# Minibinder variants against a bacterial deaminase-reductase domain protein

The target is a bacterial bifunctional deaminase-reductase C-terminal domain-containing protein.

Target sequence: MRKVVLNLAVSLDGFIEGPNGEYDWCLTDQDYGMAEFFTTTDTIFIGRKSYEMVAGMEDEYFPAIQKIYVFSDTLSPVAHEKVEVVTKDSFDNEVKAILNSEGANIWMFGGASLISAFIERKMISQMILSVHPVILGGGKPLFQNITSKVDLLLVDTKTYDTGLVQLNYVLKPEFDHALFDTTL

Starting binder sequence: MEDSPEEKLLKAVFLDVDDDDPMEDKAKEALKDPEIREEVRKEAIKLGAFNLNGFHAVVYDIIN

A model of the two together, with the target as the first chain:
Amino acid sequence: MRKVVLNLAVSLDGFIEGPNGEYDWCLTDQDYGMAEFFTTTDTIFIGRKSYEMVAGMEDEYFPAIQKIYVFSDTLSPVAHEKVEVVTKDSFDNEVKAILNSEGANIWMFGGASLISAFIERKMISQMILSVHPVILGGGKPLFQNITSKVDLLLVDTKTYDTGLVQLNYVLKPEFDHALFDTTL
Amino acid sequence: MEDSPEEKLLKAVFLDVDDDDPMEDKAKEALKDPEIREEVRKEAIKLGAFNLNGFHAVVYDIIN
């Protein structure tokens, strides 16, 4: 089953956007692993508003991406061959079919509401969180409308001299490490 | 009685009714201008800003 991977910048206090829509806190001085990420990823899941910001430039921005799925009941069909619109009525059937199809990893692009919907349905496999050395004090939370605890397993970290700490979590694999907790 | 929080969230995603994002709204309006779209394209490619936040950072700088 294909992995759905969240990969984005977050403030130390858990926001992906400042209280007035600020993004000036996001470091752009280096790629922070995006080139490597694209070697394993060929598909995007994206919400309508986020898609509209990149519409018409998909090939320039995402040359490694073979398919883009836009989740919306309000977006008219798109004439771009890589782009497909997924409606609410088709959501469960189409996502199941995509996850069971041949392909590389799927990038959960955003926004926050789509991320939360996938977390609540247990459809996020991995989270690559670039924690920035900033406290925003408000804005758009990365995690909103989560109704129960989600356990994570840390599988890698990378620190940068800019103060950015990249955390690589998988969502709790039920039995991956059950045998290791008492072997000492 | 009411829809669960999970169902309310799913409806909001597909109908765009609770997606209040002042940056995305500003960006959508600004990106109707072909000159702004071209400036965003050039800067995003130049800076390698290809994740959600990196792209938004470029747009934010240009429209503010």

All structures and binding effects described here are computed predictions rather than laboratory measurements.

## Variant 1: D21→E

Binder loop residue D21 forms a salt bridge with target K140, close to the like-charged target E17. The variant is predicted to bind more weakly, so the starting design remains the baseline, meaning the best design so far. No reliable pose emerges to explain why the longer side chain does worse with the same charge.

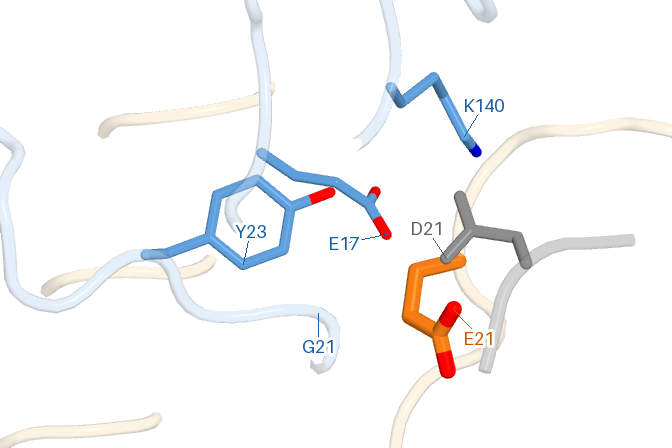
D21→E near target E17, G21, Y23 and K140, with the old side chain gray, the new one orange and target residues blue. Dashes in these pictures mark polar contacts in a single prediction; a bond that most other predictions lack is treated as absent in the text.

## Variant 2: L47→R

L47, in binder helix 3, only grazes target T28. With arginine, the binder is predicted to bind much more tightly and becomes the baseline. R47 rests against T28 and hydrogen-bonds to it, which suggests that a long polar side chain suits this target loop. Nearby gains may help too: binder A49 now meets target T28 and Y61, and binder F50 reaches target M34.

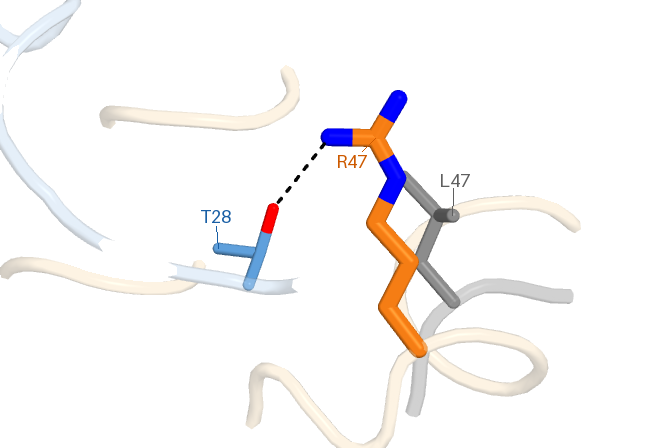
L47→R beside target T28.

## Variant 3: R41→K

Also in binder helix 3, R41 lies against target M57 and E60. Lysine is predicted to tighten binding and joins the baseline. It keeps both contacts and adds a salt bridge with E60. Since both side chains are positive, the benefit probably comes from better placement of the charge.

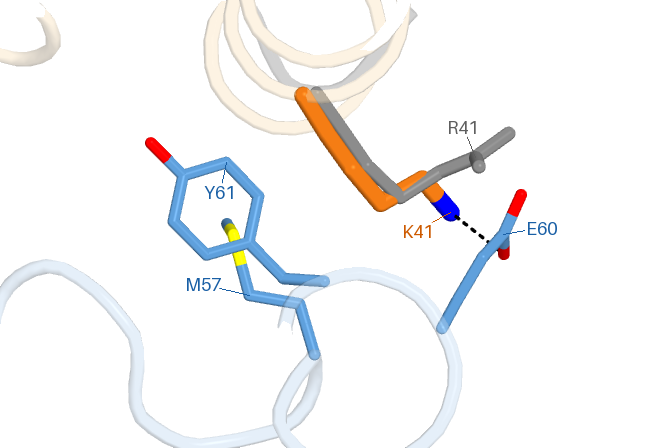
R41→K with target M57, E60 and Y61.

## Variant 4: N53→V

N53, in binder helix 4, touches target A9 and hydrogen-bonds to the backbone of target A9 and I16. Predicted binding is essentially unchanged, and the baseline keeps asparagine. Valine gives up the hydrogen bonds but nestles among target A9, I16, Y23, W25 and C26, so added nonpolar contact seems to offset the loss.

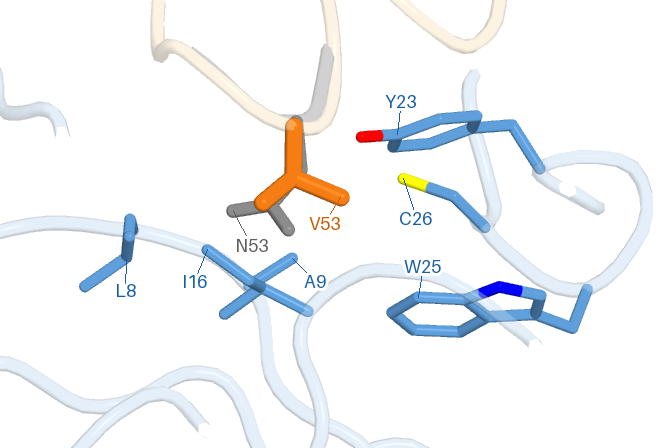
N53→V among target A9, I16, Y23, W25 and C26.

## Variant 5: D16→W/K41→H

Binder loop residue D16 forms a salt bridge with target R48 and a hydrogen bond with target T74. Binder K41 touches target M57 and pairs with target E60. The variant is predicted to bind much more weakly, and neither edit is kept. Its pose is uncertain. Removing two matched charges is a plausible cause, but their contributions cannot be separated.

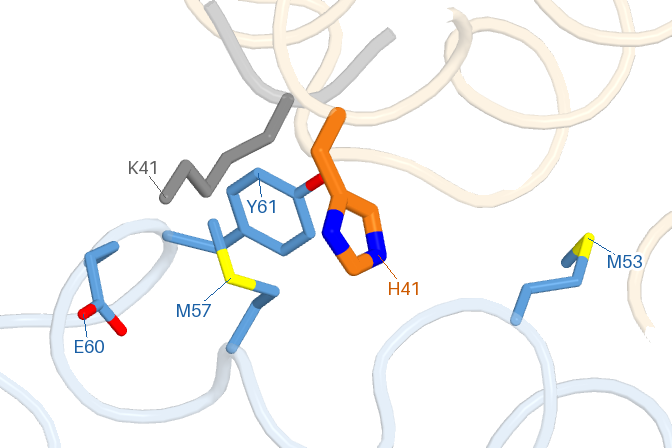
K41→H near target M53, M57, E60 and Y61.

## Variant 6: L52→Y/A57→M

In binder helix 4, L52 sits against target F109, while A57 brushes target Y23, C26 and T28. Predicted binding is much weaker, and the baseline stands.

Y52 contacts target I16, F109 and G111 and hydrogen-bonds to target K140, while M57 meets target Y23 and T28. Elsewhere, binder D18 loses its salt bridge with target K49, and binder M23 leaves target Y23. The added bulk may unsettle the wider fit, although neither edit can be blamed alone.

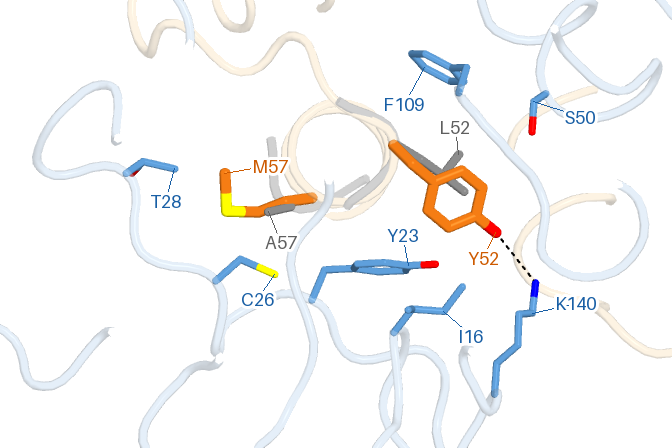
L52→Y/A57→M with target I16, Y23, T28, F109 and K140.

## Variant 7: N53→L

Binder N53 still hydrogen-bonds to the target backbone at A9 and I16. The leucine variant is predicted to bind more weakly and is set aside. L53 touches the same target residues as valine does, plus L8. Both replacements forfeit the hydrogen bonds, so the difference probably lies in shape, with the longer leucine crowding a pocket that accepts valine.

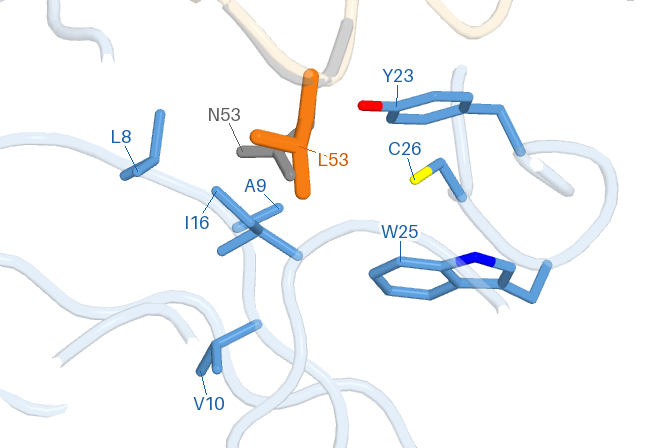
N53→L among target L8, A9, I16, Y23, W25 and C26.

## Variant 8: R37→K

R37, in binder helix 3, hydrogen-bonds to the backbone of target M53 and A55 and leans on target M57. The edit makes little difference to predicted binding, so arginine stays. Lysine retains the A55 bond and the M57 contact, suggesting that either long, positive side chain can serve here.

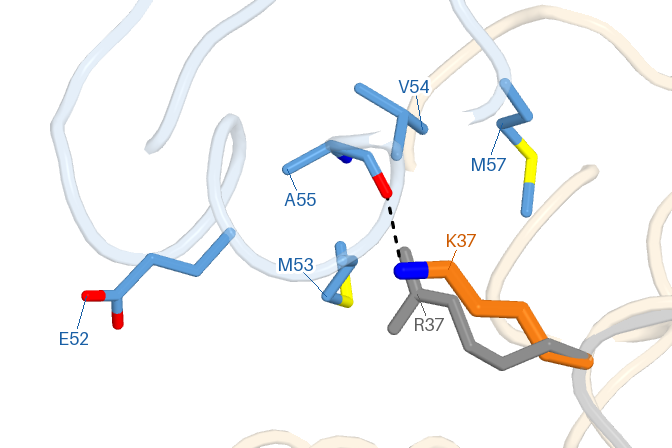
R37→K beside target M53, A55 and M57.

## Variant 9: F14→R

F14, in binder helix 1, is surrounded by target F71, S72, D73, T87, K88 and F91, and shares a backbone hydrogen bond with D73. Arginine is predicted to weaken binding and is not kept. R14 finds no lasting contact, and binder V13 moves from target S113 and L114 to K88 and F91. This partly aromatic pocket appears to need the ring to hold the helix in place.

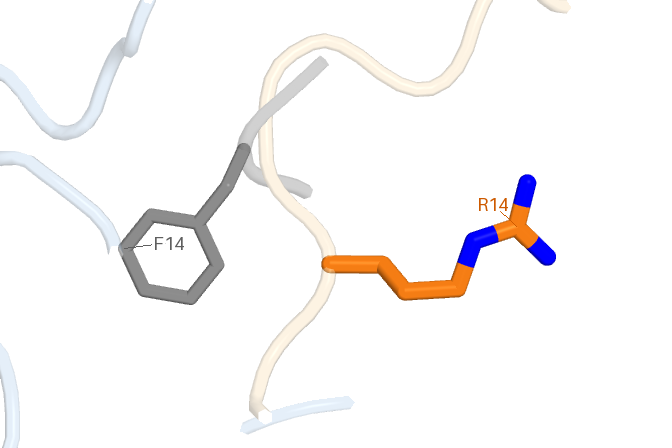
F14→R with the old binder laid onto the new pose and no target residue close enough to draw.

## Variant 10: V13→R/E24→R

V13, in binder helix 1, contacts target S113 and L114, while E24, in binder helix 2, just reaches target K49. The pair is predicted to bind more weakly, leaving the baseline unchanged.

R13 has no stable partner, and binder F14 loses target F71 and S72. R24 lies against target K49 and near the positive target K140. Either a displaced helix 1 or charge repulsion could be responsible.

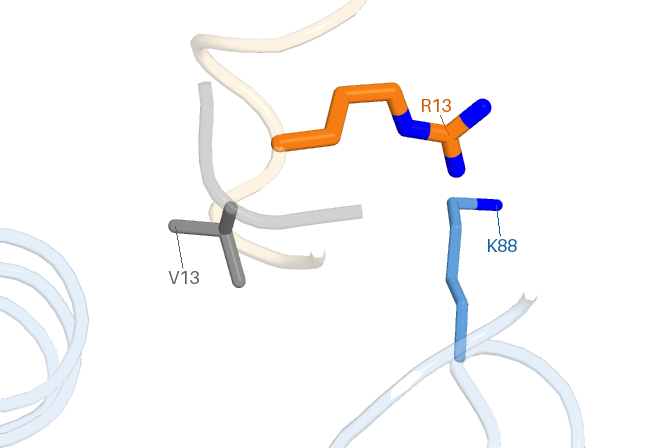
V13→R and target K88, with the old binder laid onto the new pose.

## Variant 11: K28→L/N53→V

In the baseline, K28 of binder helix 2 has no consistent target contact, and binder N53 bonds to the backbone of target A9 and I16. This variant is predicted to bind more tightly, and both edits enter the baseline.

L28 settles against target K49, E52 and M53, while V53 fills the same pocket as in variant 4. Because N53→V alone is neutral, the gain likely comes from L28, alone or together with valine. Leucine can cover both the methionine and the nonpolar stems of the charged residues.

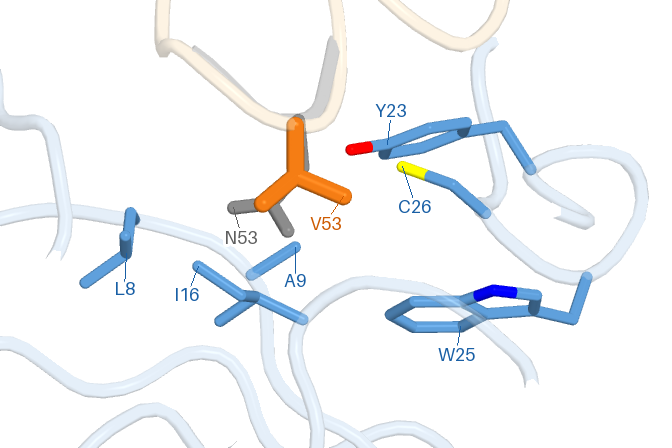
N53→V with target L8, A9, I16, Y23, W25 and C26.

## Variant 12: F14→S

Binder F14 still occupies the pocket lined by target F71 and F91. Weaker binding is predicted with serine, so phenylalanine stays. S14 makes no persistent contact, and binder L15 moves onto target F71, S72 and T87. A small polar residue and a long charged one both fall short here, pointing to the missing ring as the shared cause.

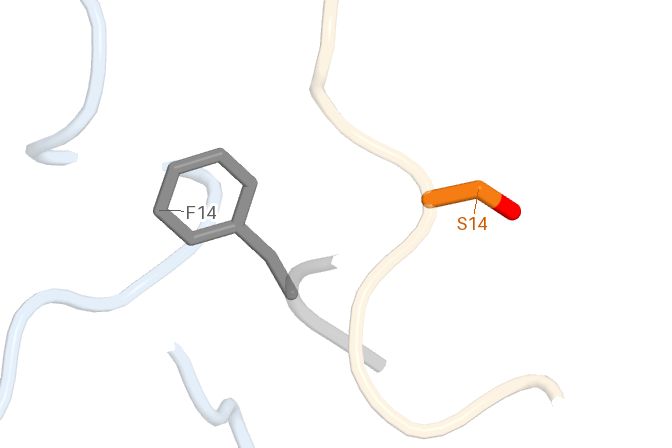
F14→S with the old binder laid onto the new pose and no target residue within drawing range.

## Variant 13: L31→I

L31, in binder helix 2, rests on target M53. The isoleucine variant is predicted to bind much more weakly and is dropped. It has no dependable pose, so contacts cannot explain the result. Branching closer to the backbone might disturb the helix or its packing.

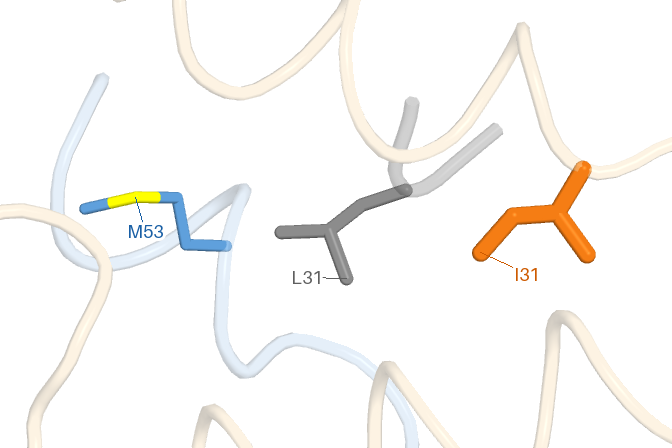
L31→I beside target M53, with the variant laid onto the earlier design's pose.

## Variant 14: L15→T/F50→Y

L15, in binder helix 1, touches target D73. Binder loop residue F50 contacts target M34, F38 and Y61, with a backbone hydrogen bond to Y61. The variant is predicted to bind about as tightly as the baseline and is not adopted. Y50 preserves those contacts, whereas T15 only skims target T74. Both edits seem tolerated, though opposing effects could cancel.

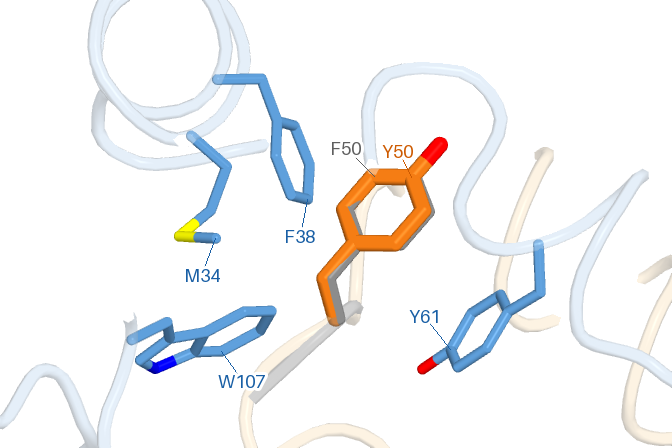
F50→Y among target M34, F38, Y61 and W107.

## Variant 15: R47→K/L52→P

Binder R47 hydrogen-bonds to target T28, and binder L52 lies against target F109. Much weaker binding is predicted, and both edits are discarded. K47 still touches T28 but lacks the hydrogen bond. P52 contacts target L8 and F109, yet its rigid backbone could alter the start of binder helix 4. Either change may contribute.

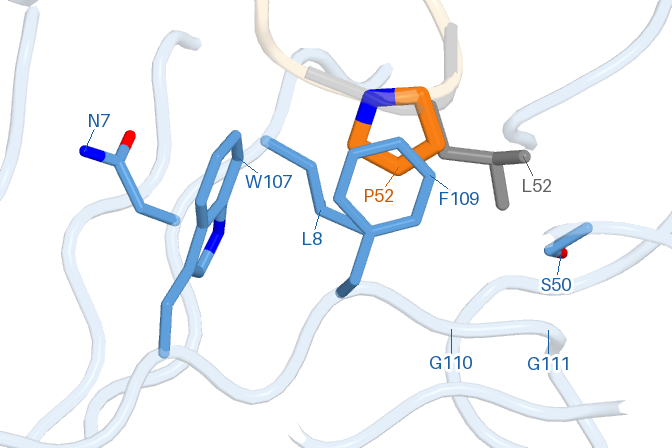
L52→P near target L8, W107 and F109.

## Variant 16: E24→V

E24, in binder helix 2, now lies against target K49. With valine, the binder is predicted to bind more weakly, so glutamate remains. V24 keeps that contact, leaving the cause unclear. An acid may suit the positive surroundings of target K49 and K140, and valine is also less favorable in a helix.

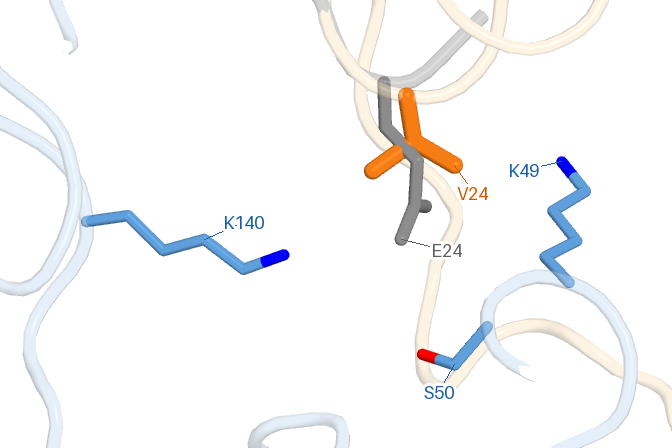
E24→V with target K49, S50 and K140.

## The best design

The best design is variant 11, which carries K28→L/R41→K/L47→R/N53→V and is predicted to bind much more tightly than the starting binder.

Final sequence: MEDSPEEKLLKAVFLDVDDDDPMEDKALEALKDPEIREEVKKEAIKRGAFNLVGFHAVVYDIIN

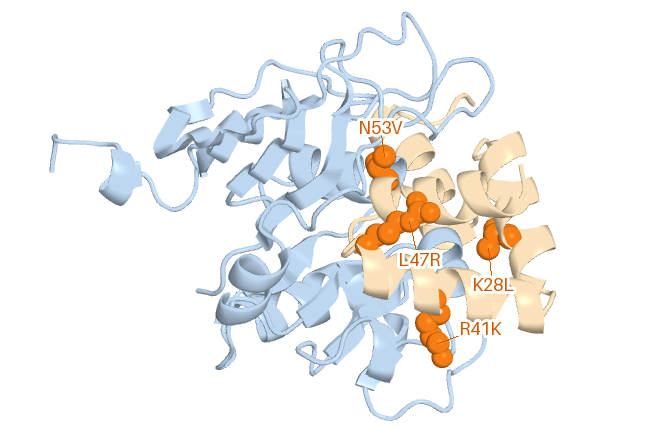
The final complex, with the target pale blue, the binder pale orange and the side chains that differ from the start as orange spheres.

## What the target wants from a binder

The predictions favor nonpolar side chains of the right shape: binder F14 between target F71 and F91, and leucines at binder positions 28 and 31 against target M53. Binder position 50 appears to accept phenylalanine or tyrosine beside target F38 and Y61. Binder position 53 takes asparagine or the compact valine better than leucine.

Among polar residues, they favor binder R47 at target T28, binder K41 opposite target E60, binder D21 by target K140 and binder E24 by target K49. Binder position 37 accepts arginine or lysine.

They disfavor polar replacements for binder F14 and warn against assuming that conservative edits such as D21→E or L31→I are harmless. With evidence only from paired edits, they also suggest caution with arginine at binder position 13, tryptophan at 16, extra bulk at 52 and 57, and proline at 52.